# Fitting a minibinder to a bacterial acyl-CoA-binding protein

On this acyl-CoA-binding protein from Gammaproteobacteria, a methionine-bearing loop runs into a helix with an exposed phenylalanine. Together with a neighboring helix, they form a hydrophobic surface edged with charges, which our 65-residue minibinder covers. All structures and binding effects here are predicted by computation, not measured in a laboratory.

Target sequence: MTFSQFCRRAIMPFHTQTVKDYAMSDLQKAFEEALNYVKTAEGDFSPSNEMKLEMYALYKQASEGDVSGSRPGMMDFVGRAKYDAWSKLQGVSKDEAMQRYVDVIADLKKRYS

Starting binder: SREEWEELKEELKELAREVAEKSGQSYEDVEFGMSAEFEEKRKEGPEAVREFLREYREAAEEHFP

Folding the sequences together gives this model.
Amino acid sequence: MTFSQFCRRAIMPFHTQTVKDYAMSDLQKAFEEALNYVKTAEGDFSPSNEMKLEMYALYKQASEGDVSGSRPGMMDFVGRAKYDAWSKLQGVSKDEAMQRYVDVIADLKKRYS
Amino acid sequence: SREEWEELKEELKELAREVAEKSGQSYEDVEFGMSAEFEEKRKEGPEAVREFLREYREAAEEHFP
């Protein structure tokens, strides 16, 4: 399962860019490039499950901030893992989450290039 | 010990197969979620993992008798 498929399956849409036309900071540009890399790099890009959860959690923290809602039930296996990973980032600013996401993707690019 | 951790991981996989079959969820999804929680419980030691597996087995029996 690709990272893009992982993000879509829990009814949690990938971030879309259609409504933002403002000039972006260098950090925001780097974040958008990292997201695009992940969407398009399926064949050569095979992160571990731990990395998939970290990437998901950083994406959610960067886009939505602190975890919201209640922890999913025991039989919602993927949802529970996603929630728990995101909840560990409570208090991390959106900008810090963006920077960490960019750094994680840069590391993965080095491993898979 | 390495042998103990390998046995616990095999127990997880067996439980994940049973839960996937009974729940109709894919083995990949069930194993993914259980393994994520396994790694967190592993930090607390093998007894914490045994308790976690027992809890999942009991929950599965309640949901899919």

Each trial makes substitutions in the running best, initially the starting binder.

## Trial 1: F32N

The F32N variant is compared with the running best, and its predicted binding is far worse. F32, on binder helix 2, nestles among the target's F6, N49, L53, V78 and A81. Small, polar asparagine probably cannot fill this mostly hydrophobic site.

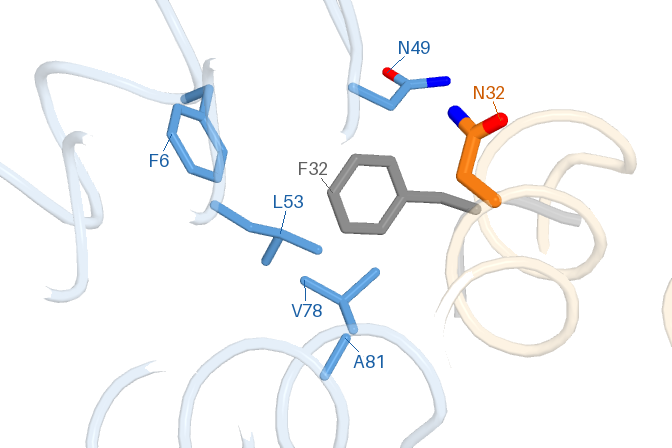
F32N with target F6, N49, L53, V78 and A81, showing the old side chain in gray, the new in orange and target residues in blue. Here and below, any dashes link polar atoms that lie close in one sampled model; the discussion ignores those that don't recur across predictions.

## Trial 2: M34Y+E55F

M34Y+E55F is flagged as much looser in modelled binding. Binder M34, on helix 2, rests against target F77, while E55, on helix 3, only grazes target M74. A rigid tyrosine may fit less well than flexible methionine, but either substitution could be responsible.

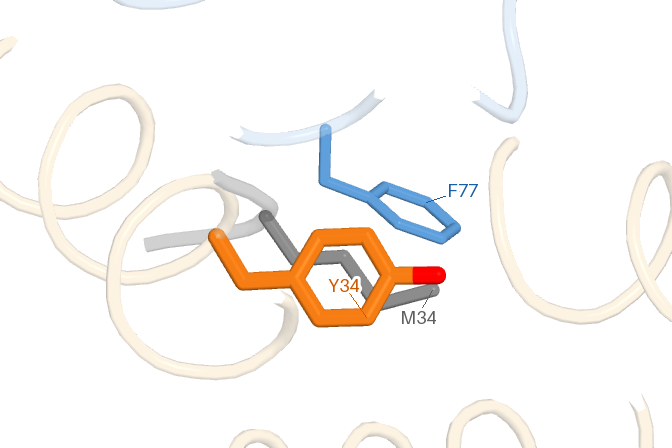
M34Y beside target F77.

## Trial 3: D29F

The prediction for D29F is that it hurts binding. Binder D29, on helix 2, forms a salt bridge with target R9 and touches V78. Phenylalanine cannot keep that charge pairing, a plausible cost, though the variant's placement is uncertain.

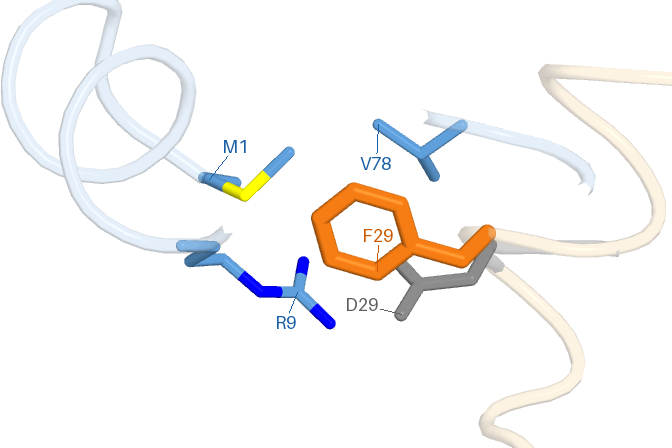
D29F laid onto the earlier pose, with target M1, R9 and V78.

## Trial 4: F32Y+E55D

With F32Y+E55D, predicted binding goes down sharply. Tyrosine keeps the binder's ring but adds a hydroxyl, which may be hard to bury near target L53 and A81. The shorter acid at binder position 55 could also contribute.

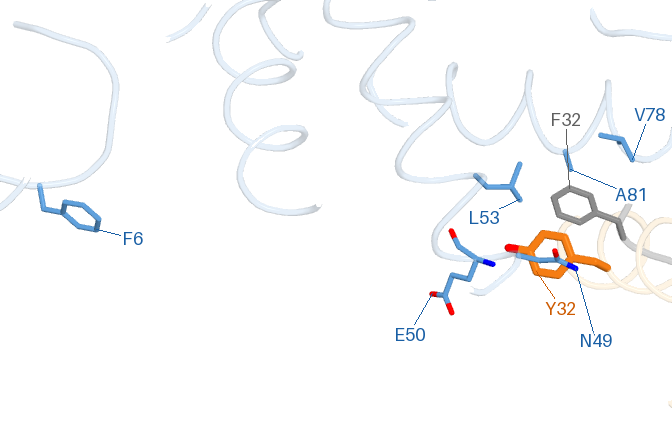
F32Y among target F6, N49, E50, L53, V78 and A81.

## Trial 5: E37D+E55V

E37D+E55V leaves a much weaker predicted binder. E37, on binder helix 2, makes salt bridges with target R71 and R80. Aspartate is one carbon shorter and may fall short of them, while valine, a poor helix former, may unsettle binder helix 3.

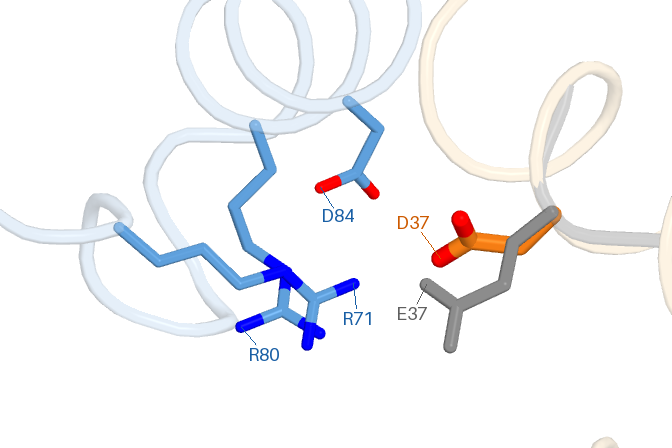
E37D with target R71, R80 and D84.

## Trial 6: M34I

The binder with M34I is expected to underperform the running best by a wide margin. Isoleucine is hydrophobic like methionine but branches near the backbone, so shape seems to matter beside target F77.

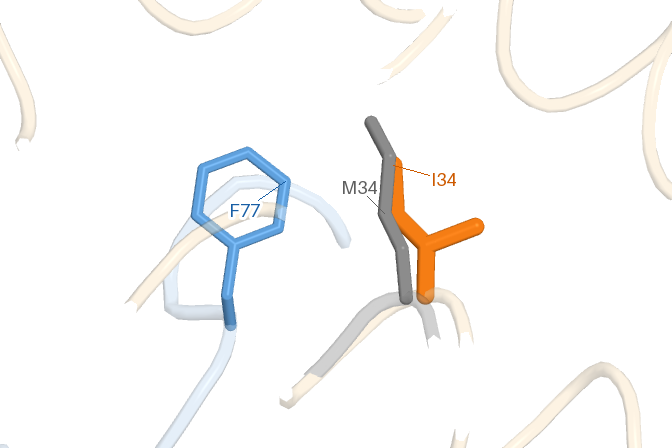
M34I next to target F77.

## Trial 7: F32Q+A59V

Set against the running best, F32Q+A59V is predicted to bind far worse. Glutamine puts a polar amide where the binder's ring meets target L53 and V78. Binder A59, on helix 3, sits against target M74, where valine may be too bulky.

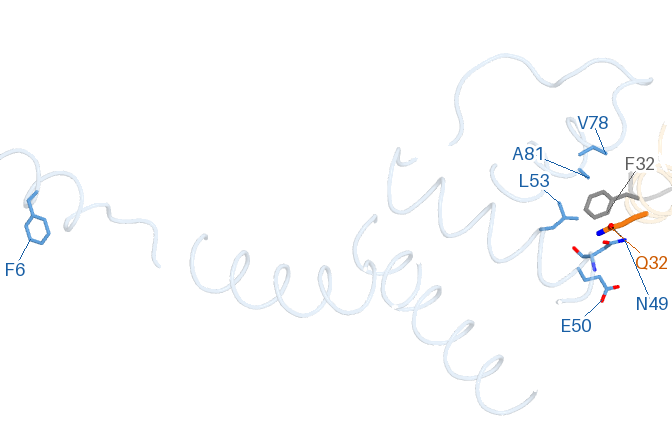
F32Q with target F6, N49, E50, L53, V78 and A81.

## Trial 8: E28K+G33N

E28K+G33N comes up as far looser in the predictions. On binder helix 2, E28 brushes target M1, and G33 lightly touches target F77 and A81. Glycine may let the helix approach more closely than asparagine allows, although the charge reversal at 28 could matter too.

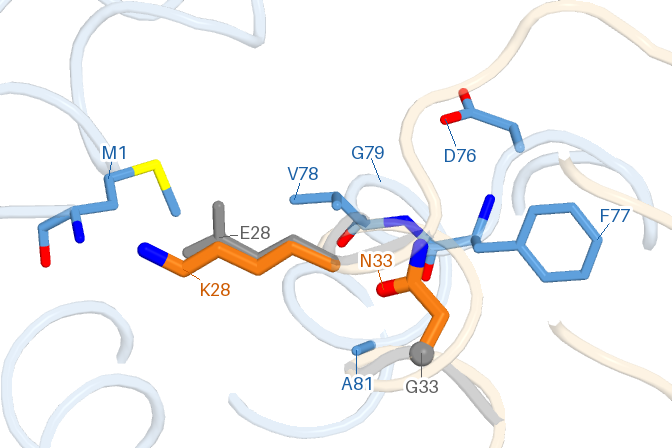
G33N and E28K laid onto the earlier pose, with target M1, D76, F77, V78, G79 and A81.

## Trial 9: F32I+E40G

F32I+E40G seems to hurt modelled binding badly. Isoleucine lacks the flat ring that lies against target L53 and A81. Glycine removes binder E40's salt bridge to target K88 and may loosen helix 2.

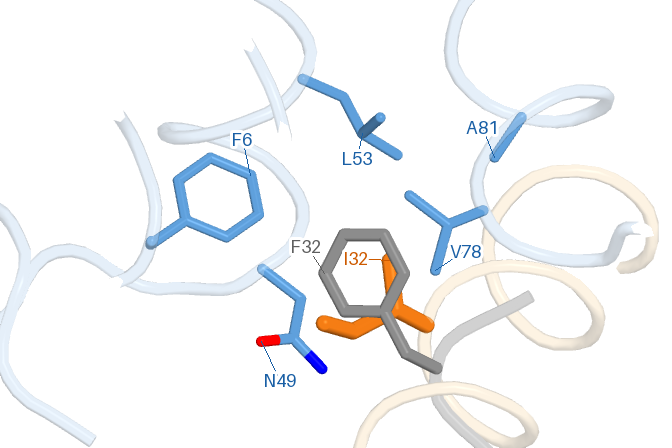
F32I amid target F6, N49, L53, V78 and A81.

## Trial 10: Q25M+D29I

Under Q25M+D29I, computed binding falls steeply. Q25, in a binder loop, hydrogen bonds to the backbone of target M75 and leans on F77, while binder D29 pairs with target R9. Neither replacement can reproduce those polar interactions, and this trial cannot separate their effects.

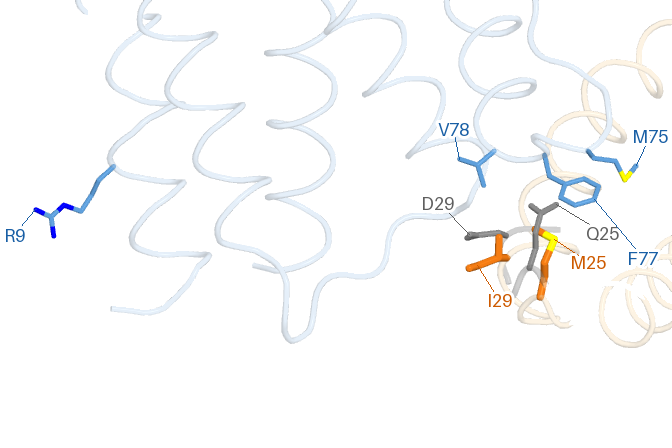
Q25M and D29I with target R9, M75, F77 and V78.

## Trial 11: Y56R+F64H

Y56R+F64H makes for a far weaker binder, as modelled. Y56, on binder helix 3, lies against target M74, M75 and F77 and hydrogen bonds to R80 and the M74 backbone. Arginine would bring a like charge toward R80. Binder loop residue F64 only skims target M75, making position 56 the likelier cause.

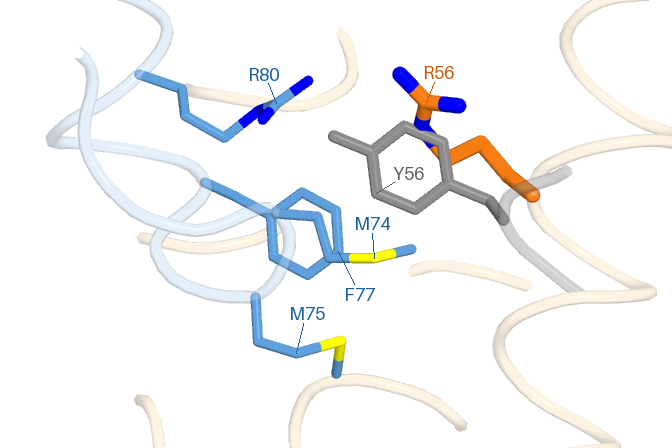
Y56R with target M74, M75, F77 and R80.

## Trial 12: F32S+Y56F

The binder carrying F32S+Y56F trails the running best badly in predicted binding. Serine gives up most of the bulk facing target L53, and phenylalanine lacks the hydroxyl that binder Y56 offers target R80. Either loss could explain the drop.

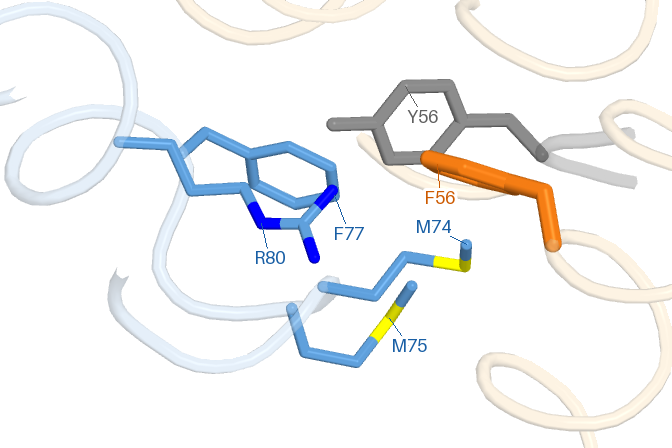
Y56F beside target M74, M75, F77 and R80.

## Trial 13: E31Q+M34W

E31Q+M34W is weighed against the running best, and its computed binding is far worse. Binder E31, on helix 2, hardly reaches target N49, so tryptophan crowding target F77 is the more natural suspect.

None of the variants so far can be placed reliably on the target, so these explanations rest on the starting contacts. The starting binder remains the running best.

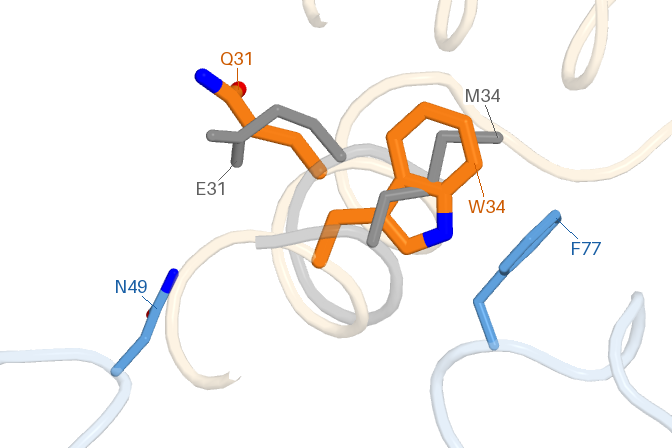
M34W and E31Q with target N49 and F77.

## Trial 14: E39R

E39R is flagged as tighter in predicted binding. E39, on binder helix 2, has no lasting target contact, whereas arginine rests against target E50. Replacing a negative charge with a positive one near that acid probably helps, though no salt bridge is evident. Binder Y56 loses its hydrogen bond to the target M74 backbone. E39R is carried forward.

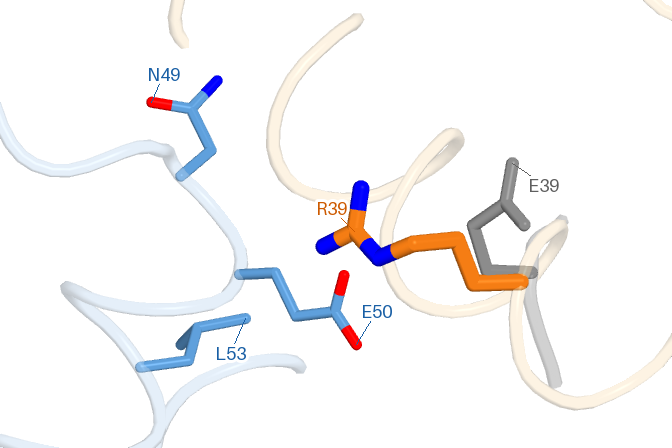
E39R with target N49, E50 and L53.

## Trial 15: Q25S+Y56Q

The verdict on Q25S+Y56Q is that it greatly hurts predicted binding. Binder S25 loses glutamine's hold on target M75 and F77. Binder Q56 merely grazes target F77 and R80, giving up tyrosine's packing and its hydrogen bond to R80. Uncovering this hydrophobic patch is the likely cost, and neither substitution is kept.

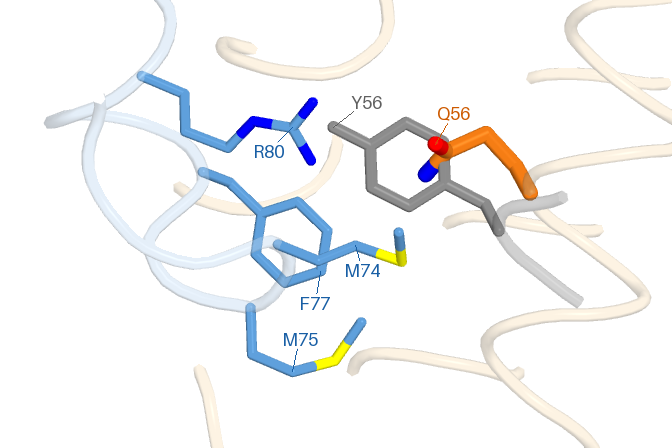
Y56Q with target M74, M75, F77 and R80.

## Trial 16: E37F+E40D

With E37F+E40D, predicted binding goes up. In the running best, binder E37 now only brushes target R71 and R80, so there may be little charge pairing to lose. Phenylalanine settles against R80 and A81, where a ring can suit both arginine's flat end and alanine's methyl group.

Binder D40 keeps the salt bridge to target K88, though it packs less and sits near the like-charged D84. Binder Y56 regains its hydrogen bond to the target M74 backbone. Neither substitution is tested alone, and both are carried forward.

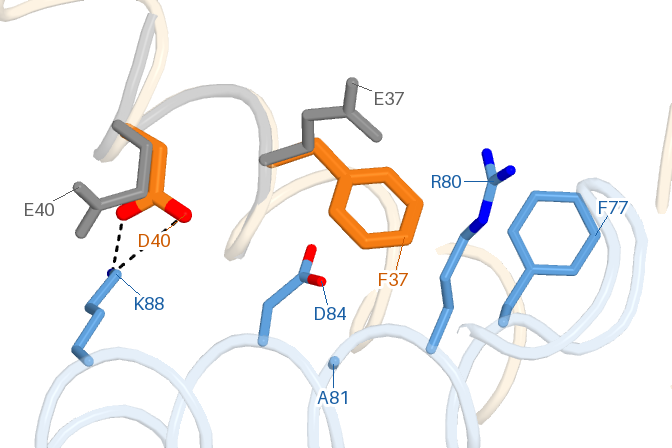
E37F and E40D, with the old binder laid onto the new pose, beside target F77, R80, A81, D84 and K88.

## Trial 17: L12M+Q25M

L12M+Q25M leaves a stronger predicted binder. Binder M25 trades a hydrogen bond to the target M75 backbone for packing on that residue, and still touches F77. Binder F37 now reaches target F77 too. Position 12, on binder helix 1, has no persistent target contact before or after, but could act through the fold.

Both substitutions are kept. Q25M also appears in trial 10, so that loss may reflect D29I or the different background.

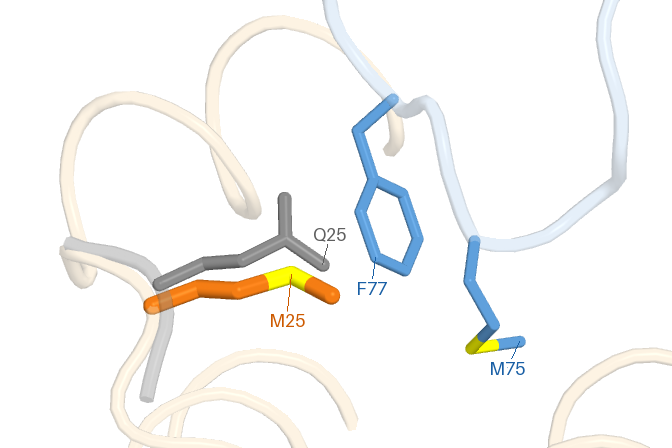
Q25M with target M75 and F77.

## The final design

The overall best is L12M+Q25M+E37F+E39R+E40D. It is predicted to bind far better than the start, with a confidently modelled interface.

Final sequence: SREEWEELKEEMKELAREVAEKSGMSYEDVEFGMSAFFRDKRKEGPEAVREFLREYREAAEEHFP

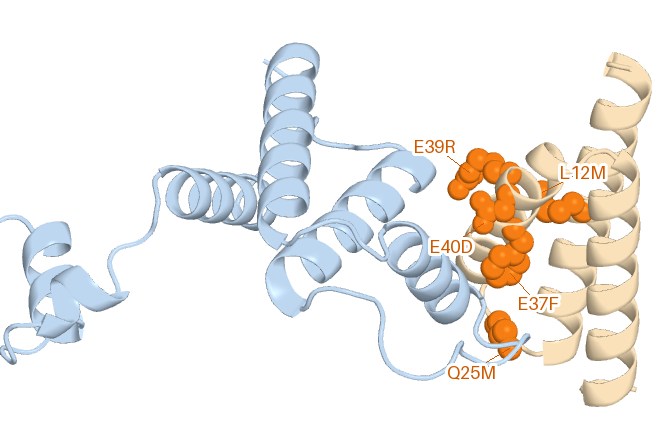
The final complex, with the target pale blue, the binder pale orange and side chains that differ from the start as orange spheres.

## What this target wants

The predictions favor hydrophobic cover for target F77, supplied by binder V19, M25, V30, M34, F37 and Y56. That cover extends over target M74 and M75 with help from binder A59, H63 and F64. Tyrosine suits position 56, combining packing with a hydrogen bond to target R80, and phenylalanine suits position 32, against target N49, L53 and A81.

At the edges, the favored binder has arginine at 39 facing target E50 and an acid at 40 facing target K88.

The predictions argue against replacing binder F32, putting branched or aromatic side chains at 34, or making D29 hydrophobic. On the weaker evidence of paired substitutions, they also favor leaving binder G33 and Y56 alone.